A tyrosine, large and aromatic but tipped with a polar hydroxyl, is the most distinctive residue of the site considered here. It lies on a helix of the target, a bacterial toxin of the RelE/ParE family from a type II toxin-antitoxin system. The binder is a 117-residue nanobody.

Target sequence: MLSETFEVQFTDEAIANYDRLDADMKRRVNTALNTLVNNPLFGPNITKLHGRYAGLYRYRVGRYRIIYRIDKQHRKCIIRGIRTRGKAYAP

Starting nanobody: EVQLVESGGGLVQPGGSLRLSCAASGGRISFYPMGWFRQAPGKEREFVAAIFQILGSIAYADSVKGRFTISADNSKNTAYLQMNSLKPEDTAVYYCAKIGAFGADDWGQGTLVTVSS

Every structure and outcome that follows is a computed prediction, and none has been tested in an assay. Residues are numbered sequentially along each chain, without an antibody numbering scheme. All replacements are in the nanobody, and each mutant is made from and compared with the incumbent, the best design so far. The first incumbent is the starting design, which has no reliably modelled position on the target.

## Mutant 1: S57R

S57R lengthens a CDR2 serine whose contacts are unknown, since the starting design has no settled pose. The mutant scores above the start and becomes the incumbent. The complex now has a defined arrangement, with R57 hydrogen-bonded to the target's N34. Arginine's reach and hydrogen-bond donors probably help to fix CDR2 against this helix.

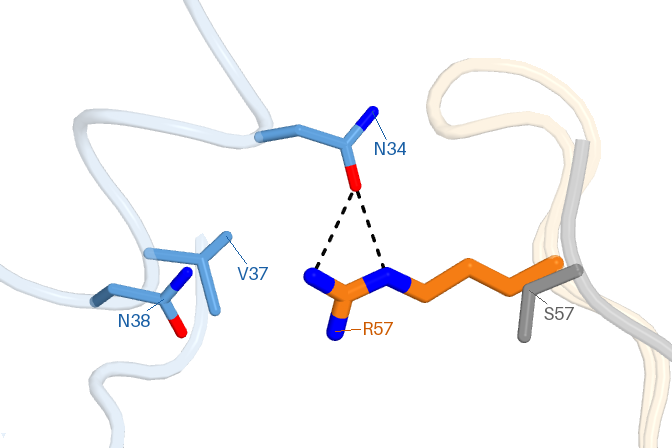
S57R beside target residues N34, V37 and N38, with the old side chain gray, the new one orange and the target's residues blue. Throughout, dashed lines are the polar contacts of just the one model drawn; a bond that most other predictions lack is treated as absent in the text.

## Mutant 2: I54Q

I54Q replaces a CDR2 isoleucine that rests on the target's F10, Y18 and L33 and makes a backbone hydrogen bond to its N30. Predicted affinity is far lower, and no dependable pose remains. The likely cause is that a polar amide is costly to bury among these largely nonpolar side chains.

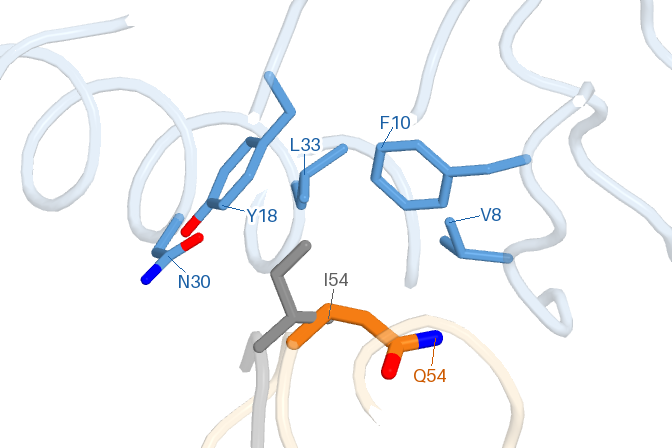
I54Q with target residues V8, F10, Y18, N30 and L33.

## Mutant 3: I54M/A101H

I54M puts a flexible, unbranched side chain at the same hydrophobic patch, while A101H enlarges a CDR3 alanine whose backbone hydrogen-bonds to the target's E7. The pair brings a large predicted loss and an uncertain placement. Methionine may fit the patch poorly, or histidine may crowd the backbone contact; the two effects cannot be separated.

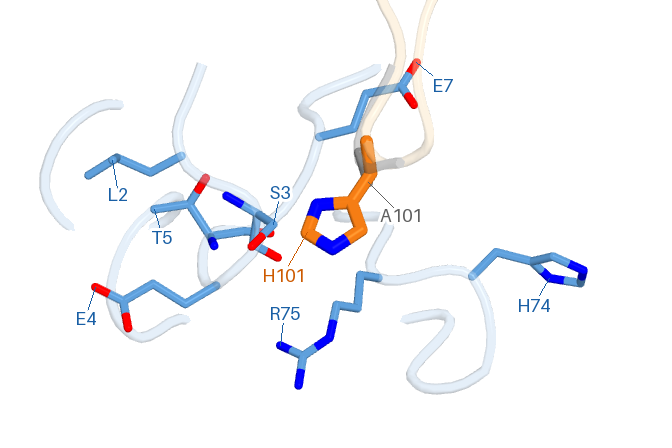
A101H with target residues L2, S3, E4, T5, E7, H74 and R75.

## Mutant 4: R28K/F52Y/L55F/F102W

These replacements span all three binding loops. In CDR1, R28 lies against the target's I15 and forms a salt bridge with its D19. In CDR2, F52 grazes the target's V8, and L55 contacts its L33 and N34, with a backbone hydrogen bond to the latter. In CDR3, F102 rests on the target's H74 and R75.

The mutant is far inferior by the score and has no reliable pose. Three side chains grow at once, so crowding is plausible, although the shorter reach of lysine could also matter.

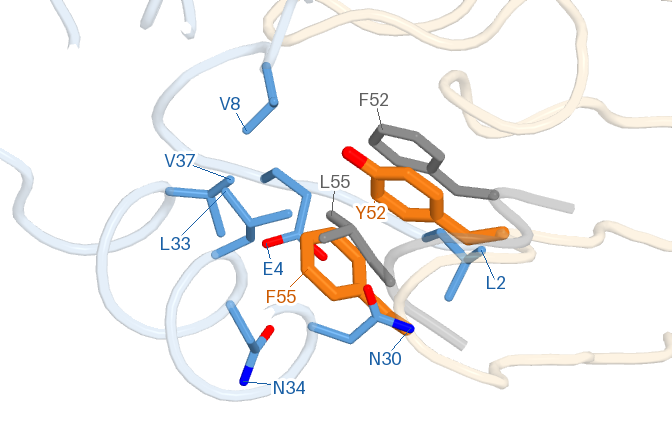
L55F and F52Y with target residues L2, E4, V8, N30, L33, N34 and V37.

## Mutant 5: K98R/F102Y

In CDR3, K98R exchanges the basic residue that pairs with the target's E7, and F102Y adds a hydroxyl to the ring lying on its H74 and R75. The mutant scores about level with the incumbent, which stays. R98 keeps the salt bridge, while Y102 only brushes the target's Q73 and H74. Either positive side chain seems to serve at 98, and close ring packing at 102 may be dispensable.

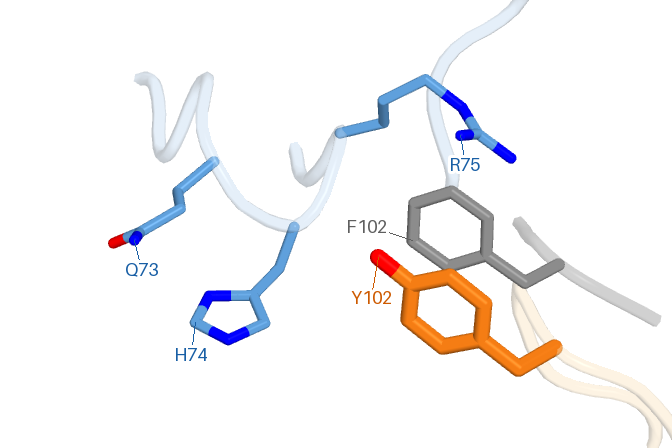
F102Y with target residues Q73, H74 and R75.

## Mutant 6: F31W/I99M

F31W enlarges a CDR1 ring seated against the target's F10, I15 and Y18, and I99M alters a CDR3 residue in marginal contact with its E7. Predicted affinity is much lower, and the pose becomes uncertain. F31 is the more deeply engaged residue, so a poor fit of tryptophan is the likelier explanation, though it is not tested alone.

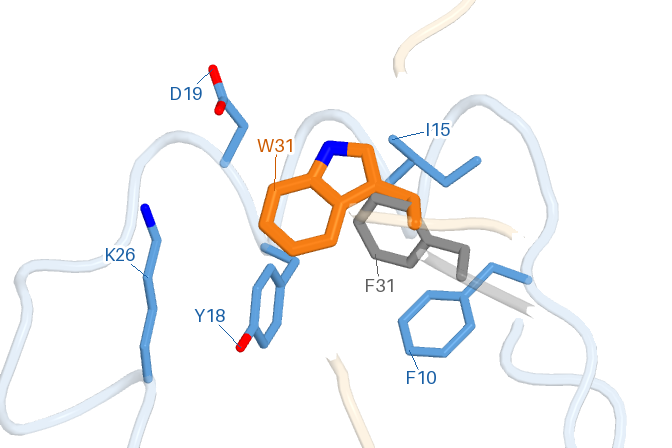
F31W with target residues F10, I15, Y18, D19 and K26.

## Mutant 7: F31Y/I54L/I99F/G100S

F31Y and I54L alter the two residues that share the target's F10 and Y18. I99F and G100S add bulk at CDR3 positions that only skim its E7. The result is a large predicted loss, without a trustworthy pose. A buried hydroxyl at 31 or a distorted CDR3 could be responsible, but no single replacement can be blamed.

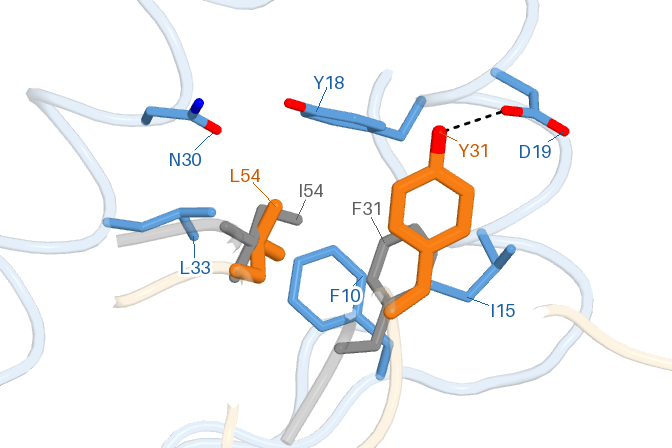
F31Y and I54L with target residues F10, I15, Y18, D19, N30 and L33.

## Mutant 8: R57Y

R57Y puts an aromatic ring in place of the arginine that hydrogen-bonds to the target's N34. The mutant scores below the incumbent and loses its defined placement. Tyrosine can also donate a hydrogen bond, but it is rigid and uncharged, so arginine's flexible reach or its charge probably matters here.

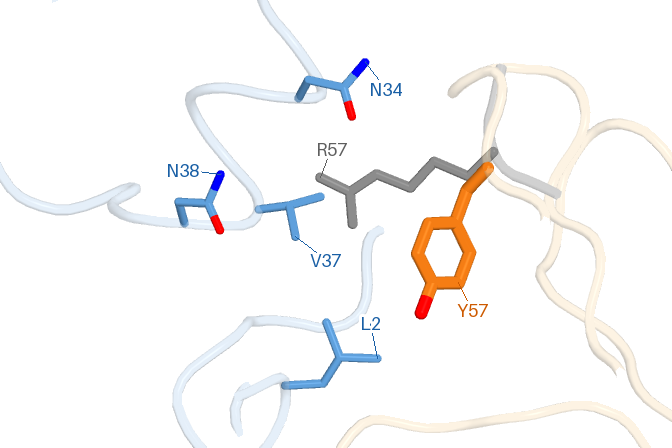
R57Y with target residues L2, N34, V37 and N38.

## Mutant 9: R28G/A101G

R28G removes the side chain that meets the target's I15 and D19, and A101G removes the methyl group from the residue backbone-bonded to its E7. Predicted affinity is lower, with no settled pose. Glycine cannot make the salt bridge, and two new glycines may also loosen the loops.

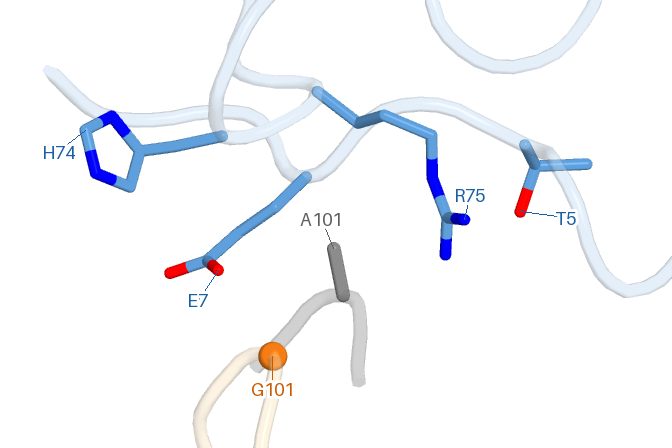
A101G with target residues T5, E7, H74 and R75.

## Mutant 10: R28H/F52G/I54F/R57M

R28H and R57M replace the arginines bonded to the target's D19 and N34. F52G removes the ring near its V8, and I54F introduces one against its F10, Y18 and L33. This mutant scores far below the incumbent and cannot be placed with confidence. Weakening two polar links while enlarging a packed residue offers several possible causes.

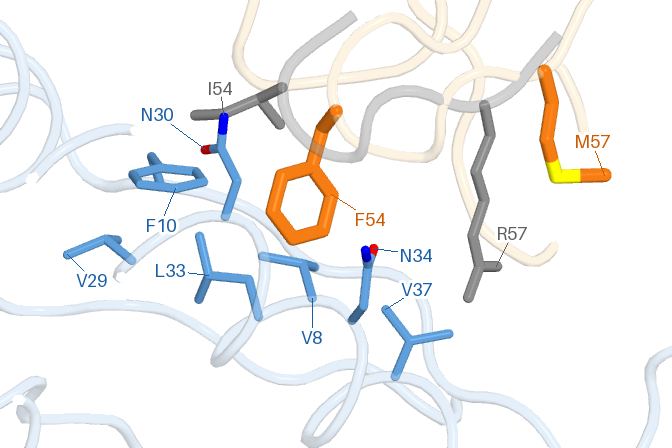
I54F and R57M with target residues V8, F10, V29, N30, L33, N34 and V37.

## Mutant 11: S30K/F52N

S30K lengthens a CDR1 serine with no consistent target contact, and F52N puts a small polar residue in place of the ring that grazes the target's V8. The mutant is far superior by the score and becomes the incumbent.

K30 lightly touches the target's Y18 and K26, while N52 has no stable partner. Elsewhere, L55 gains packing on the target's V37, R28 loses it on I15, and I54 loses it on L33. These contacts do not explain so large a gain. Removing the ring may let CDR2 settle differently, but neither replacement is isolated.

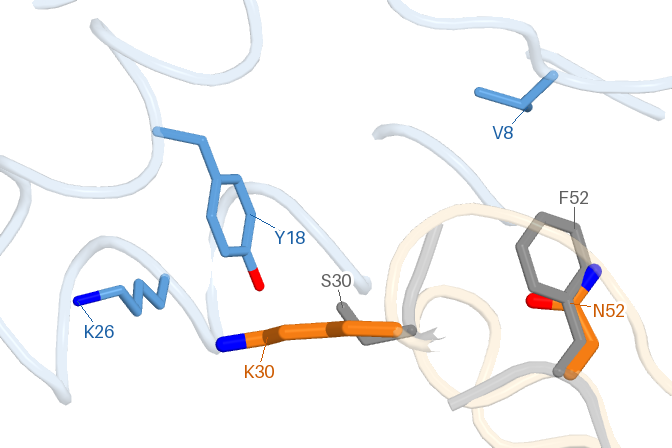
F52N and S30K with target residues V8, Y18 and K26.

## Mutant 12: F31I

F31I substitutes a branched aliphatic side chain for the ring on the target's F10, I15 and Y18. A large predicted loss follows, and the pose is no longer reliable. Hydrophobicity alone is apparently insufficient. Together with the mutants carrying tryptophan and tyrosine, this suggests a pocket suited to phenylalanine's size and flat, nonpolar shape.

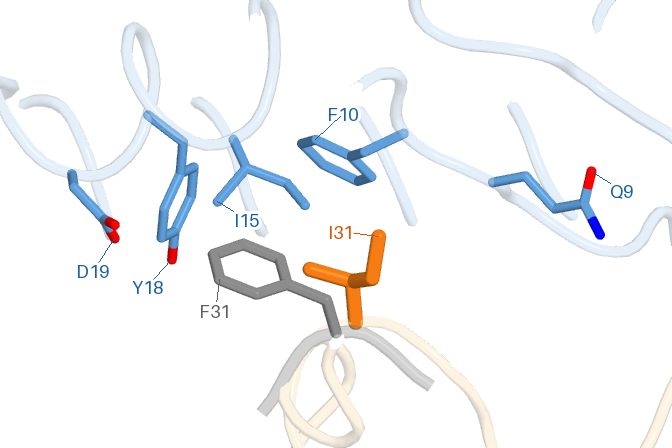
F31I with target residues Q9, F10, I15, Y18 and D19.

## Mutant 13: K30G/I54L/R57N/F102L

K30G removes the lysine near the target's Y18 and K26, and I54L moves the branch of the side chain on its F10 and Y18. R57N shortens the partner of the target's N34, while F102L replaces the ring on its H74. Predicted affinity is far lower, and no firm pose emerges. Loss of reach at 57 would agree with the earlier results there, although glycine at 30 may contribute.

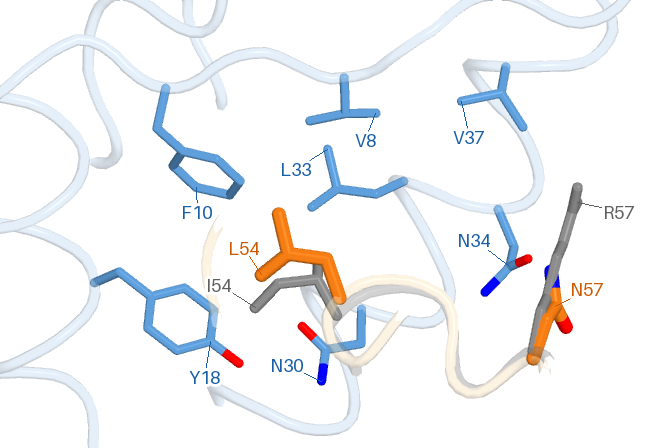
I54L and R57N, laid onto the earlier design's pose, with target residues V8, F10, Y18, N30, L33, N34 and V37.

## Mutant 14: I29L/F102L

I29L changes a CDR1 residue with no lasting target contact, and F102L again replaces the ring on the target's H74. Predicted affinity is essentially unchanged, so the incumbent is retained. L29 remains without a partner, and L102 still packs on H74. Position 102 evidently does not need an aromatic residue, and its leucine is unlikely to explain the preceding loss.

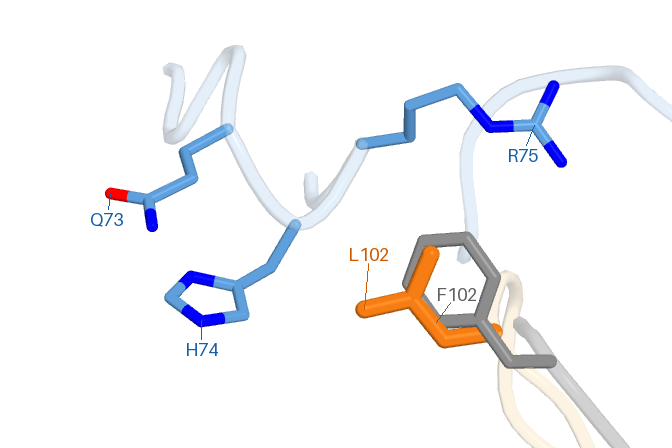
F102L with target residues Q73, H74 and R75.

## Mutant 15: P33A/I54L/I99V/F102L

P33A replaces a CDR1 proline that has no regular target contact, and I99V trims the residue skimming the target's E7. They accompany I54L, at the target's F10 and Y18, and F102L, at its H74. The combination yields a predicted gain, and all four replacements are carried forward.

L54 packs on the target's F10, Y18, N30 and L33 and keeps the backbone bond to N30, while L102 lies on its H74 and R75. A33 brushes the target's L2, V99 packs on its M1, and A101 gains contact with its F6. A closer fit to the hydrophobic patch and the target's N-terminus may account for the gain, though no replacement can be credited alone. Leucine is tolerated at 54 here, which suggests that the losses in mutants 7 and 13 depended on the accompanying changes.

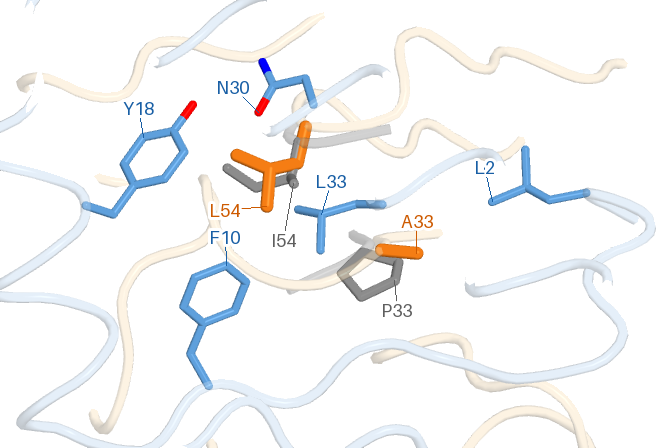
I54L and P33A with target residues L2, F10, Y18, N30 and L33.

## Mutant 16: N52D/A59L

In CDR2, N52D puts a negative charge on a residue that now hydrogen-bonds to the target's E4, and A59L enlarges one in light contact with its M1 and L2. The mutant is inferior by the score. Neither new residue holds a steady contact, and the binder's F47 and A50 lose their packing on the target's M1 and L2, respectively. Aspartate probably repels E4, and leucine may displace the N-terminus.

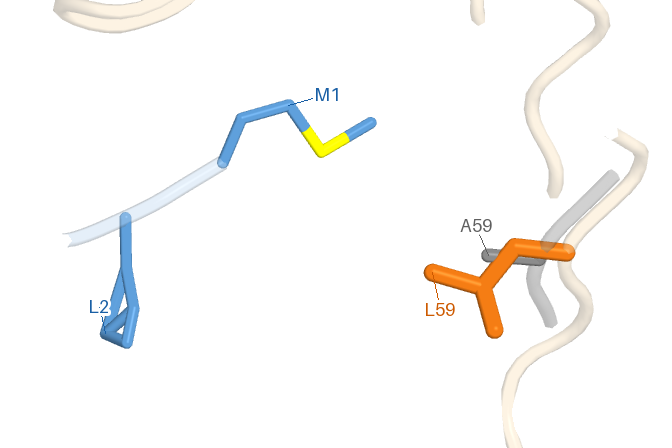
A59L with target residues M1 and L2.

## Mutant 17: R28Y/I51L/R57E/G100S

R28Y replaces the salt-bridge partner of the target's D19, and R57E reverses the charge beside its N34. I51L in CDR2 and G100S in CDR3 change residues that barely reach the target's L2 and E7, respectively. The mutant scores far below the incumbent and lacks a dependable pose. Losing both arginines is the most plausible cause, though the other replacements may add to it.

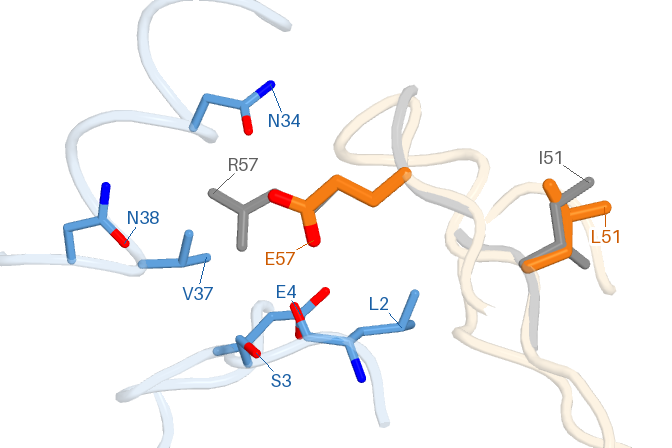
R57E and I51L, laid onto the earlier design's pose, with target residues L2, S3, E4, N34, V37 and N38.

## The resulting design

The best design is mutant 15, which carries S30K/P33A/F52N/I54L/S57R/I99V/F102L. It scores far above the start and has a confidently predicted interface.

Final nanobody: EVQLVESGGGLVQPGGSLRLSCAASGGRIKFYAMGWFRQAPGKEREFVAAINQLLGRIAYADSVKGRFTISADNSKNTAYLQMNSLKPEDTAVYYCAKVGALGADDWGQGTLVTVSS

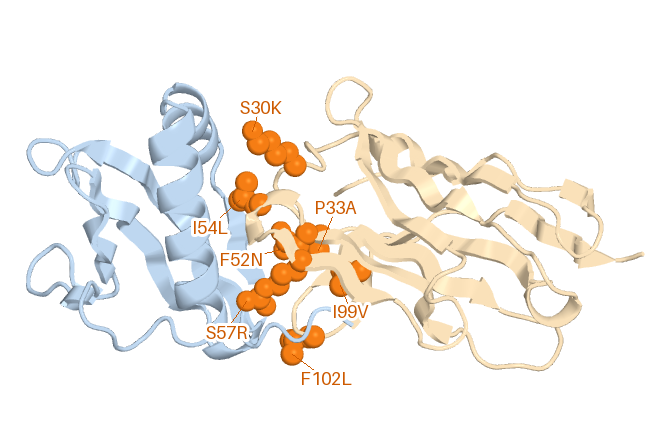
The whole final complex, with the target pale blue, the binder pale orange and the side chains that differ from the start as orange spheres.

## What the target asks of a binder

The predictions favor a hydrophobic center, with phenylalanine at binder position 31 against the target's F10, I15 and Y18, and a branched aliphatic residue at 54 against its F10, Y18 and L33. The binder's L55 extends this surface to the target's V37, and the backbones of 54 and 55 hydrogen-bond to the target's N30 and N34.

Around this center, the favored design has arginine at 57 for the target's N34, arginine at 28 for its D19 and neutral asparagine at 52 for its E4. The target's N-terminus meets nonpolar residues, with the binder's F37, F47 and V99 on M1 and its A50 on L2. The binder's small A101 packs on the target's F6 and bonds to its E7 through the backbone. Position 102, beside the target's H74 and R75, accepts leucine, phenylalanine or tyrosine. The binder's K30 is part of the largest gain, but it lies near the like-charged K26 of the target, and its own value is unproven.

The predictions argue most directly against glutamine at 54, isoleucine at 31 and tyrosine at 57, each tested alone. Less certainly, since the evidence comes from combined replacements, they disfavor larger rings at 31, loss of arginine at 28, an acid at 52 or 57, and added bulk at 59 or 101.